Engineer: Which surface of the target does this nanobody cover?

Analyst: It covers a helix, a strand edge and nearby loops of a bacterial DUF3088 domain-containing protein. The structures and binding effects, however plausible, are computed rather than measured.

Engineer: The target is: MPHDQLFLLRADFADPALGPGAYHCTDCARIEGLLSYFPRLRTQLTVTYVDLPRPRAAIVALLGQAYQNCPVLVVLDPRPEHAALLRESPDTGRRYCTGADDITAYLQAAYGVSAAHP

The starting nanobody is: EVQLVESGGGLVQPGRSLTLSCAASGFTVKDFIMTWYRQAPGKQRELVALIFDERTYYADSVKGRFTISRDNAKNSIYLQMNSLRPEDTALYYCAATEQVTSPYEPSKSYWGQGTQVTVSS

Co-folded model of the target and the binder:
């Protein structure tokens, strides 16, 4: 079975709208931290990094053009007990969750990541 | 020495068909996200179709009329364009985007020079 697909923005990117210098996505950094704490996730997920500009072709291939935000976890064969944690792409029908909080909750439920400490 | 060469464009009447080809050298099309884009005069470039692995995606404006395909033996992709409309008139580009698994390197992206499609009576 193909792995669930995690998309993160590339670390240290330029954004011309904000001026010179480099930036990072704070939500993606939170998820990267989980990959560092739980390195087994890199064997259980396919992790792909995308550049800031759209279209983000790797995401579009799974979710269509309307849903390209990062971080996003695309769940290829969702179990019924996890369905309430996921959204559905109107373009492709594939299931996903987006945002650091929602992805962390999914990784806790489906991949045994520990609970976030308050 | 990476190259993408589009061909197959031309002038056609509305309702007719064309097949565009994109031949790649210097990399393997199977390993890249392969995309057709188009740009009409005065408009922004738009994504038309893409193929990666066994997945395809089409812009709403071309669904049901256009089909993207890949021939790994010829290291090429194609765009079959049926039921052509004047609104399909554009310069069509083939592009390749590397799927990146490391956060430290920018994705490699390659572009062809384009092939003109003109749909007019």
């Amino acid at each position: 079975m193909p792995h669930d697909q995690l998309f993160l923005l590339r670390a240290d990117f330029a954004d011309p709208a904000l001026g010179p210098g480099a930036y990072h996505c704070t939500d993606c950094a939170r998820i990267e931290g989980l990959l560092s704490y739980f390195p087994r996730l890199r064997t259980q997920l396919t992790v792909t990094y995308v550049d800031l500009p759209r279209p983000r072709a790797a995401i579009v291939a799974l979710l269509g053009q309307a849903y390209q935000n990062c971080p996003v976890l695309v769940v290829l064969d969702p179990r019924p007990e996890h369905a309430a944690l996921l959204r559905e792409s109107p373009d492709t029908g594939r299931r996903y969750c987006t945002g650091a909080d929602d992805i962390t909750a999914y990784l806790q439920a489906a991949y045994g990541v520990s609970a976030a400490h308050p | 020495e990476v190259q993408l060469v589009e061909s197959g464009g031309g002038l056609v009447q509305p309702g007719r068909s064309l097949t565009l080809s994109c031949a790649a050298s210097g990399f393997t099309v199977k390993d890249f996200i392969m995309t057709w884009y188009r740009q009409a005069p005065g408009k922004q470039r738009e994504l038309v179709a893409l193929i990666f692995d066994e997945r395809t995606y089409y812009a709403d404006s071309v669904k049901g009329r256009f089909t993207i395909s890949r021939d790994n033996a010829k290291n090429s992709i194609y765009l079959q364009m049926n039921s052509l409309r004047p609104e399909d008139t554009a310069l069509y580009y083939c592009a390749a985007t590397e799927q990146v698994t490391s956060p430290y390197e920018p994705s490699k992206s390659y572009w062809g020079q384009g092939t003109q499609v003109t749909v007019s009576s």

Numbering is sequential along each chain, with no antibody scheme. In the binder's CDR3, Thr101 grazes target Val47 and Tyr49, and Ser102 grazes Tyr49. Would Thr101Ala/Ser102Gly tighten or loosen the grip?

Analyst: Loosen it greatly, the prediction says. No reliable pose emerges. Glycine may make the loop too flexible to hold its neighbors' backbone hydrogen bonds to target Tyr49 and Ala11.

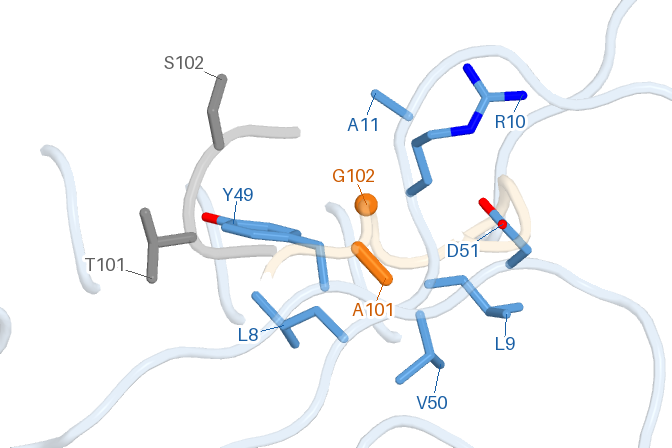
Thr101Ala/Ser102Gly is overlaid on the earlier pose near target Arg10 and Tyr49, with old side chains gray, new ones orange and target residues blue. Here and below, any dashes link polar atoms that lie close in one sampled model; the discussion ignores those that don't recur across predictions.

Engineer: At the same positions, does Thr101Asp/Ser102Gly compromise binding?

Analyst: Yes, predicted binding falls, and the pose is again uncertain. The shared glycine is a suspect, though neither trial isolates it.

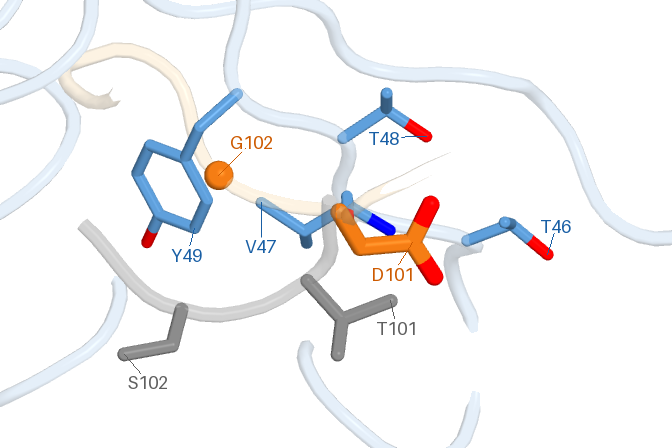
Thr101Asp/Ser102Gly is overlaid on the earlier pose near target Val47 and Tyr49.

Engineer: CDR2's Arg55 rests on target Leu62, and CDR3's Pro106 on target Arg10. Does Arg55Met/Pro106Asp weaken or strengthen binding?

Analyst: It weakens predicted binding. The nanobody sits differently, with Met55 on target Pro55 and Ala57, and Asp106 on target Tyr67. The old contacts may help set its orientation.

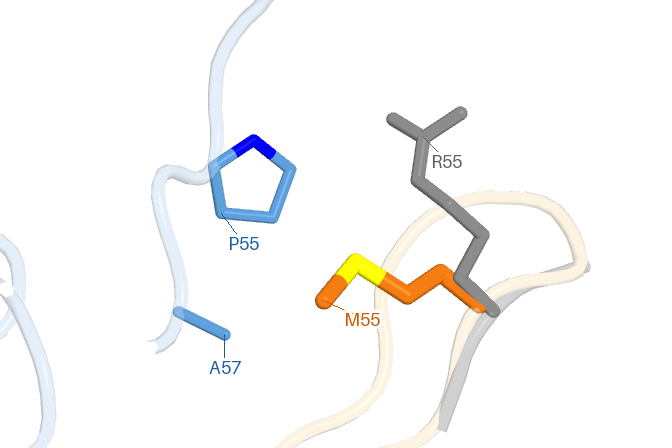
Arg55Met appears near target Pro55 and Ala57, with the old binder overlaid on the new pose.

Engineer: CDR1's Lys30 has no steady contact. Would Lys30Asn/Arg55Trp, again replacing the arginine on target Leu62, improve our hit?

Analyst: Yes, a large predicted improvement, and this becomes the reference, the design we build on. Asn30 stays free, while Trp55 meets target Gln5, Leu62 and Leu76, and binder Phe52 gains target Ala58 and Ala61. The broad indole probably suits those leucines better than a charged arginine does.

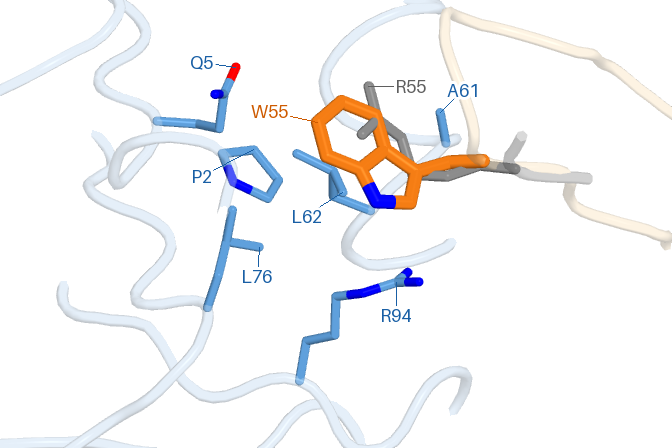
Arg55Trp appears beside target Gln5, Leu62 and Leu76.

Engineer: In this reference, CDR2's Glu54 brushes target Pro2, and Pro106 only skims target Arg10. Would Glu54Pro/Pro106Tyr tighten or loosen the grip?

Analyst: Tighten it greatly, as modelled, so both mutations join the reference. Pro54 still only brushes Pro2, but Tyr106 lies against Arg10, and binder Ser107 gains a backbone hydrogen bond to target Asp51. The ring may give arginine a flat face while proline steadies CDR2; either could matter.

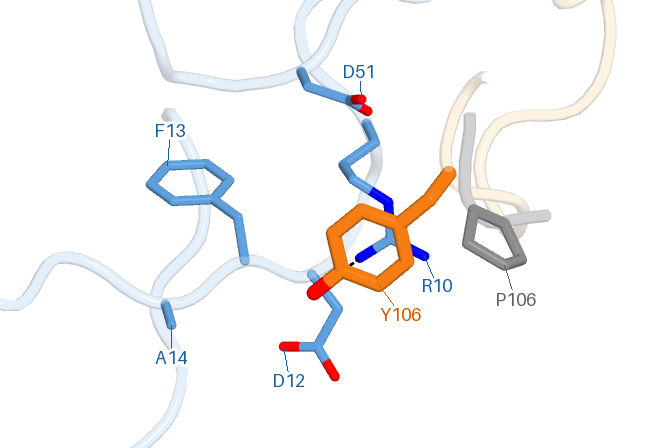
Pro106Tyr appears beside target Arg10 and Asp51.

Engineer: Binder Ser102 grazes target Tyr49, while Pro103 rests on it and bonds backbone to backbone with target Ala11. Does Ser102Arg/Pro103Gly compromise binding?

Analyst: Yes, severely in the prediction, leaving no dependable pose. Trading rigid proline for glycine may unsettle the loop.

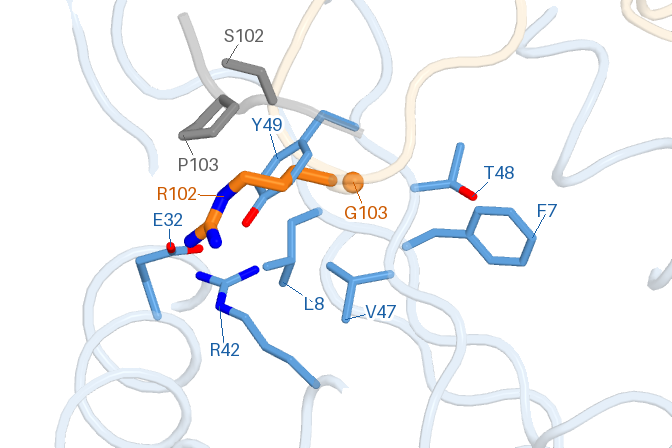
Ser102Arg/Pro103Gly is overlaid on the earlier pose near target Glu32 and Tyr49.

Engineer: Binder Val100 pairs with the backbone of target Tyr49, and Tyr106 lies on target Arg10. Does Val100Phe/Tyr106His weaken or strengthen binding?

Analyst: It sharply weakens computed binding. Both contacts survive, but framework Leu47 leaves target Gln65, and binder Gln99 loses its hydrogen bond to target Thr48. The bulkier phenylalanine may shift the fit.

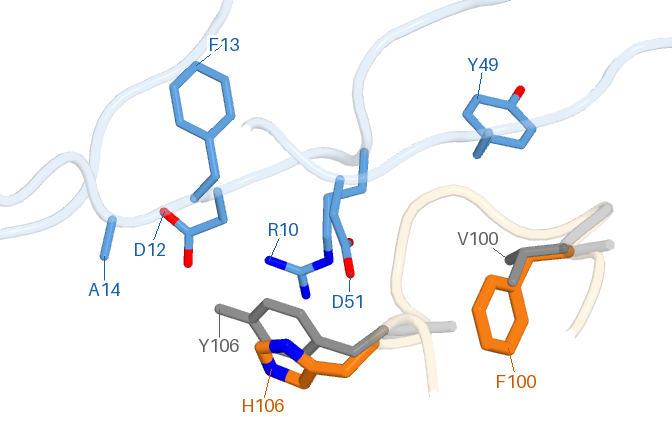
Val100Phe/Tyr106His appears beside target Arg10 and Tyr49.

Engineer: Next to binder Pro103, Tyr104 touches target Ala11 and makes a backbone hydrogen bond to target Arg10. Would Pro103Leu/Tyr104Phe improve our hit?

Analyst: No, a large predicted setback. The backbone bonds persist, Leu103 adds target Ala11 and Glu32 packing, and Phe104 reaches target Asp12, while binder Leu47 loses target Gln65. These contacts hardly explain the drop; lost proline rigidity might.

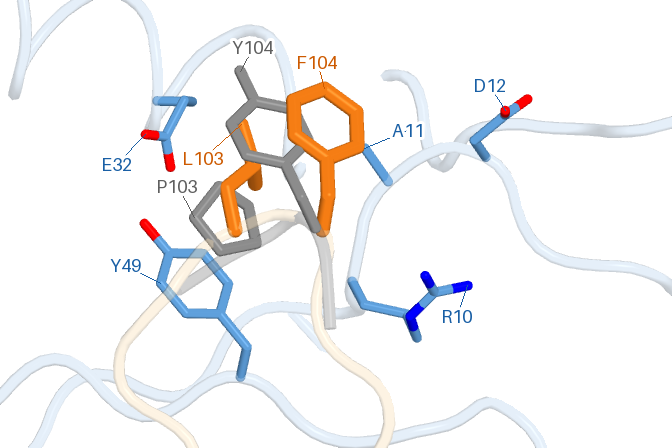
Pro103Leu/Tyr104Phe appears beside target Ala11, Asp12, Glu32 and Tyr49.

Engineer: CDR2's Tyr57 spans target Val60, Gly64, Gln65 and Thr92. Would Tyr57Gly/Tyr106His, also changing the ring on target Arg10, tighten or loosen the grip?

Analyst: Loosen it greatly, by prediction. His106 keeps Arg10, but Gly57 holds nothing steadily. Binder Leu47 trades target Gln65 for Val60, Val100 gains packing with target Tyr49, and the bond to target Thr48 disappears. Removing Tyr57's ring probably leaves a broad patch uncovered.

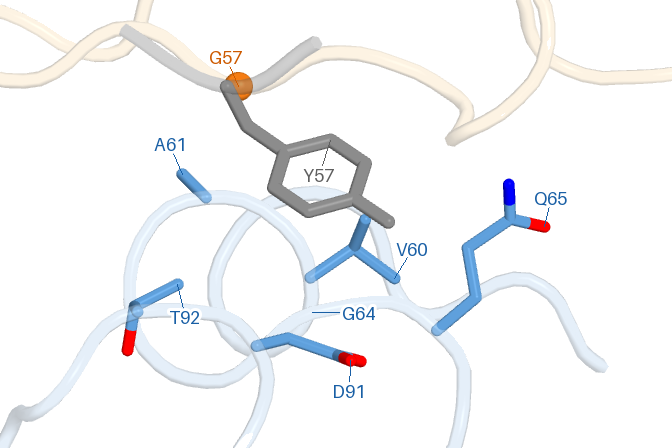
Tyr57Gly appears beside target Val60, Gly64, Gln65 and Thr92.

Engineer: Binder Pro103 and Ser107 make backbone hydrogen bonds to target Ala11 and Asp51, respectively. Does Pro103His/Ser107Gly compromise binding?

Analyst: Yes, a heavy loss is expected, and the placement is uncertain. Both mutations could slacken the loop that presents those bonds.

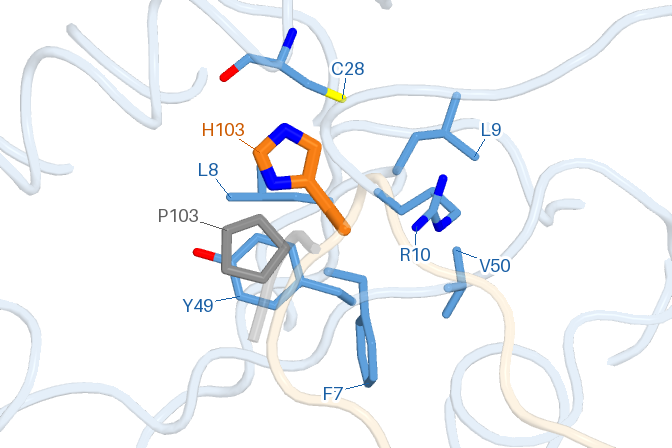
Pro103His is overlaid on the earlier pose near target Arg10 and Tyr49.

Engineer: Tyr57Lys/Pro103Trp replaces the ring over target Val60 and the proline on target Tyr49. Does it weaken or strengthen binding?

Analyst: It weakens modelled binding greatly, with no trustworthy pose. Lysine lacks tyrosine's flat face, and tryptophan may crowd the proline's site.

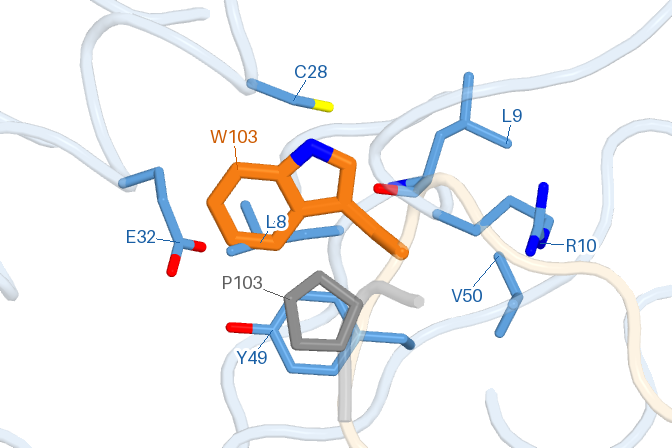
Pro103Trp is overlaid on the earlier pose near target Glu32 and Tyr49.

Engineer: Binder Trp55 now contacts target Pro2, Gln5, Leu62, Leu76 and Arg94, with Tyr106 on target Arg10. Would Trp55Ser/Tyr106Pro improve our hit?

Analyst: No, a major predicted setback. Pro106 keeps Arg10, but Ser55 reaches only target Ala61. Binder Phe52 loses the helix, and Gln99 its hydrogen bond. This suggests that tryptophan both fills its own site and supports Phe52.

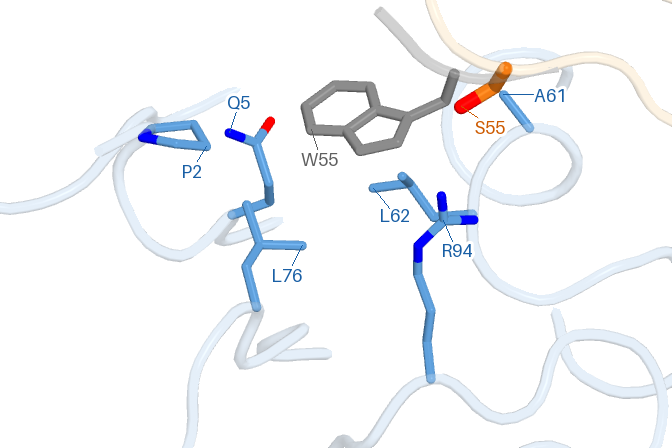
Trp55Ser appears beside target Ala61, Leu62 and Leu76.

Engineer: CDR1's Ile33 covers target Ala57 and Ala58. Would Ile33Glu/Tyr106His, again altering target Arg10's partner, tighten or loosen the grip?

Analyst: Loosen it greatly, as computed, and no convincing pose remains. Burying a carboxylate against alanines is probably costly, though histidine may contribute.

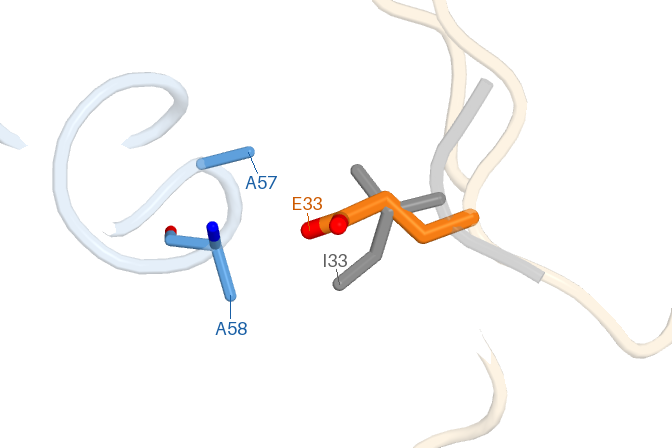
Ile33Glu appears beside target Ala57 and Ala58.

Engineer: CDR2's Thr56 skims target Ala61. Does Thr56Ile/Tyr106Glu, removing the ring from target Arg10, compromise binding?

Analyst: No, predicted binding about matches the reference, which stays. Ile56 remains peripheral, and binder Leu47 gains target Val60. Glu106 lies on Arg10 but near the negative target Asp51, which loses its bond to binder Ser107. Attraction and repulsion may roughly cancel.

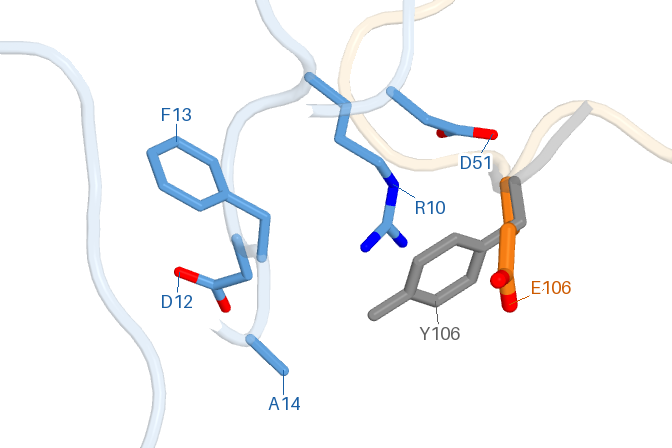
Tyr106Glu appears beside target Arg10 and Asp51.

Engineer: CDR2's Leu50 nestles against target Ala57, Val60 and Ala61, while Thr101 grazes target Val47 and Tyr49. Does Leu50Phe/Thr101Pro weaken or strengthen binding?

Analyst: It weakens predicted binding severely, and the pose is unresolved. Phenylalanine may be too large against the helix, or proline may distort CDR3 beside the strand.

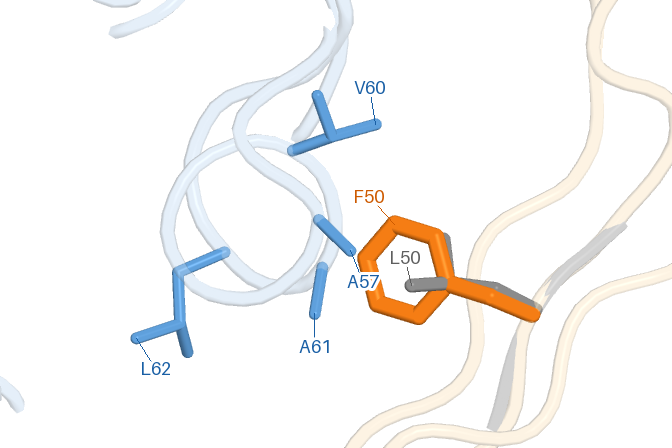
Leu50Phe is overlaid on the earlier pose near target Ala57, Val60 and Ala61.

Engineer: Binder Ser102 brushes target Tyr49, and Glu105 brushes target Arg10 and Asp51. Would Ser102Leu/Glu105Gln improve our hit?

Analyst: No, the prediction is a lateral change, so the reference stays. Leu102 still only brushes Tyr49, Gln105 makes a backbone hydrogen bond to Arg10, and binder Tyr104 gains target Asp12. Both mutated side chains probably sit at the margin.

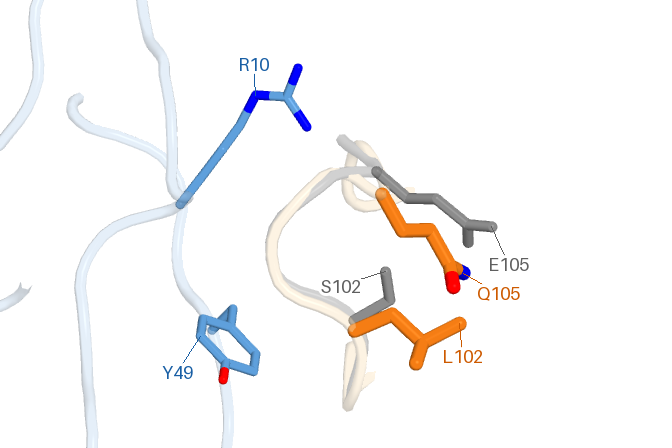
Ser102Leu/Glu105Gln appears beside target Arg10 and Tyr49.

Engineer: Which design is best overall?

Analyst: Lys30Asn/Glu54Pro/Arg55Trp/Pro106Tyr, predicted to bind far better than the start, with a confidently modelled interface: EVQLVESGGGLVQPGRSLTLSCAASGFTVNDFIMTWYRQAPGKQRELVALIFDPWTYYADSVKGRFTISRDNAKNSIYLQMNSLRPEDTALYYCAATEQVTSPYEYSKSYWGQGTQVTVSS

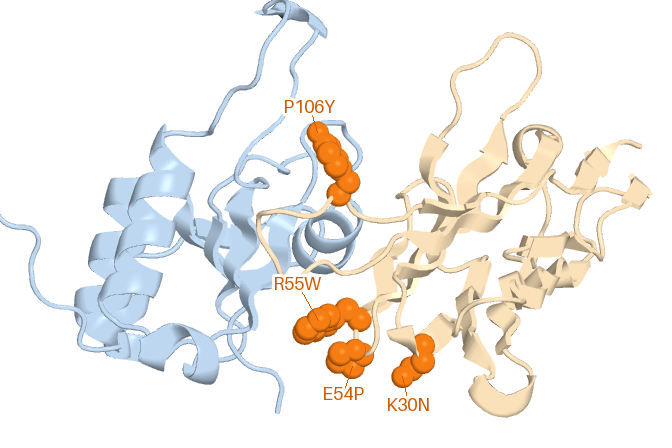
The final complex has the target pale blue, the binder pale orange and the mutated side chains as orange spheres.

Engineer: What does this target want from a binder?

Analyst: The predictions favor nonpolar cover for its helix from binder Ile33, Leu50 and Phe52, flanked by the large aromatics Trp55 and Tyr57. They favor a firmly shaped CDR3, with backbone hydrogen bonds from Val100, Pro103, Tyr104 and Ser107. Tyr106 on target Arg10 does well alongside binder Pro54, though glutamate at 106 with Ile56 does about equally. They disfavor glycine in CDR3, replacing Pro103, charge at 33, extra bulk at 50 or 100, and shrinking 55 or 57. Because the mutations come in pairs, each single-position preference remains an inference.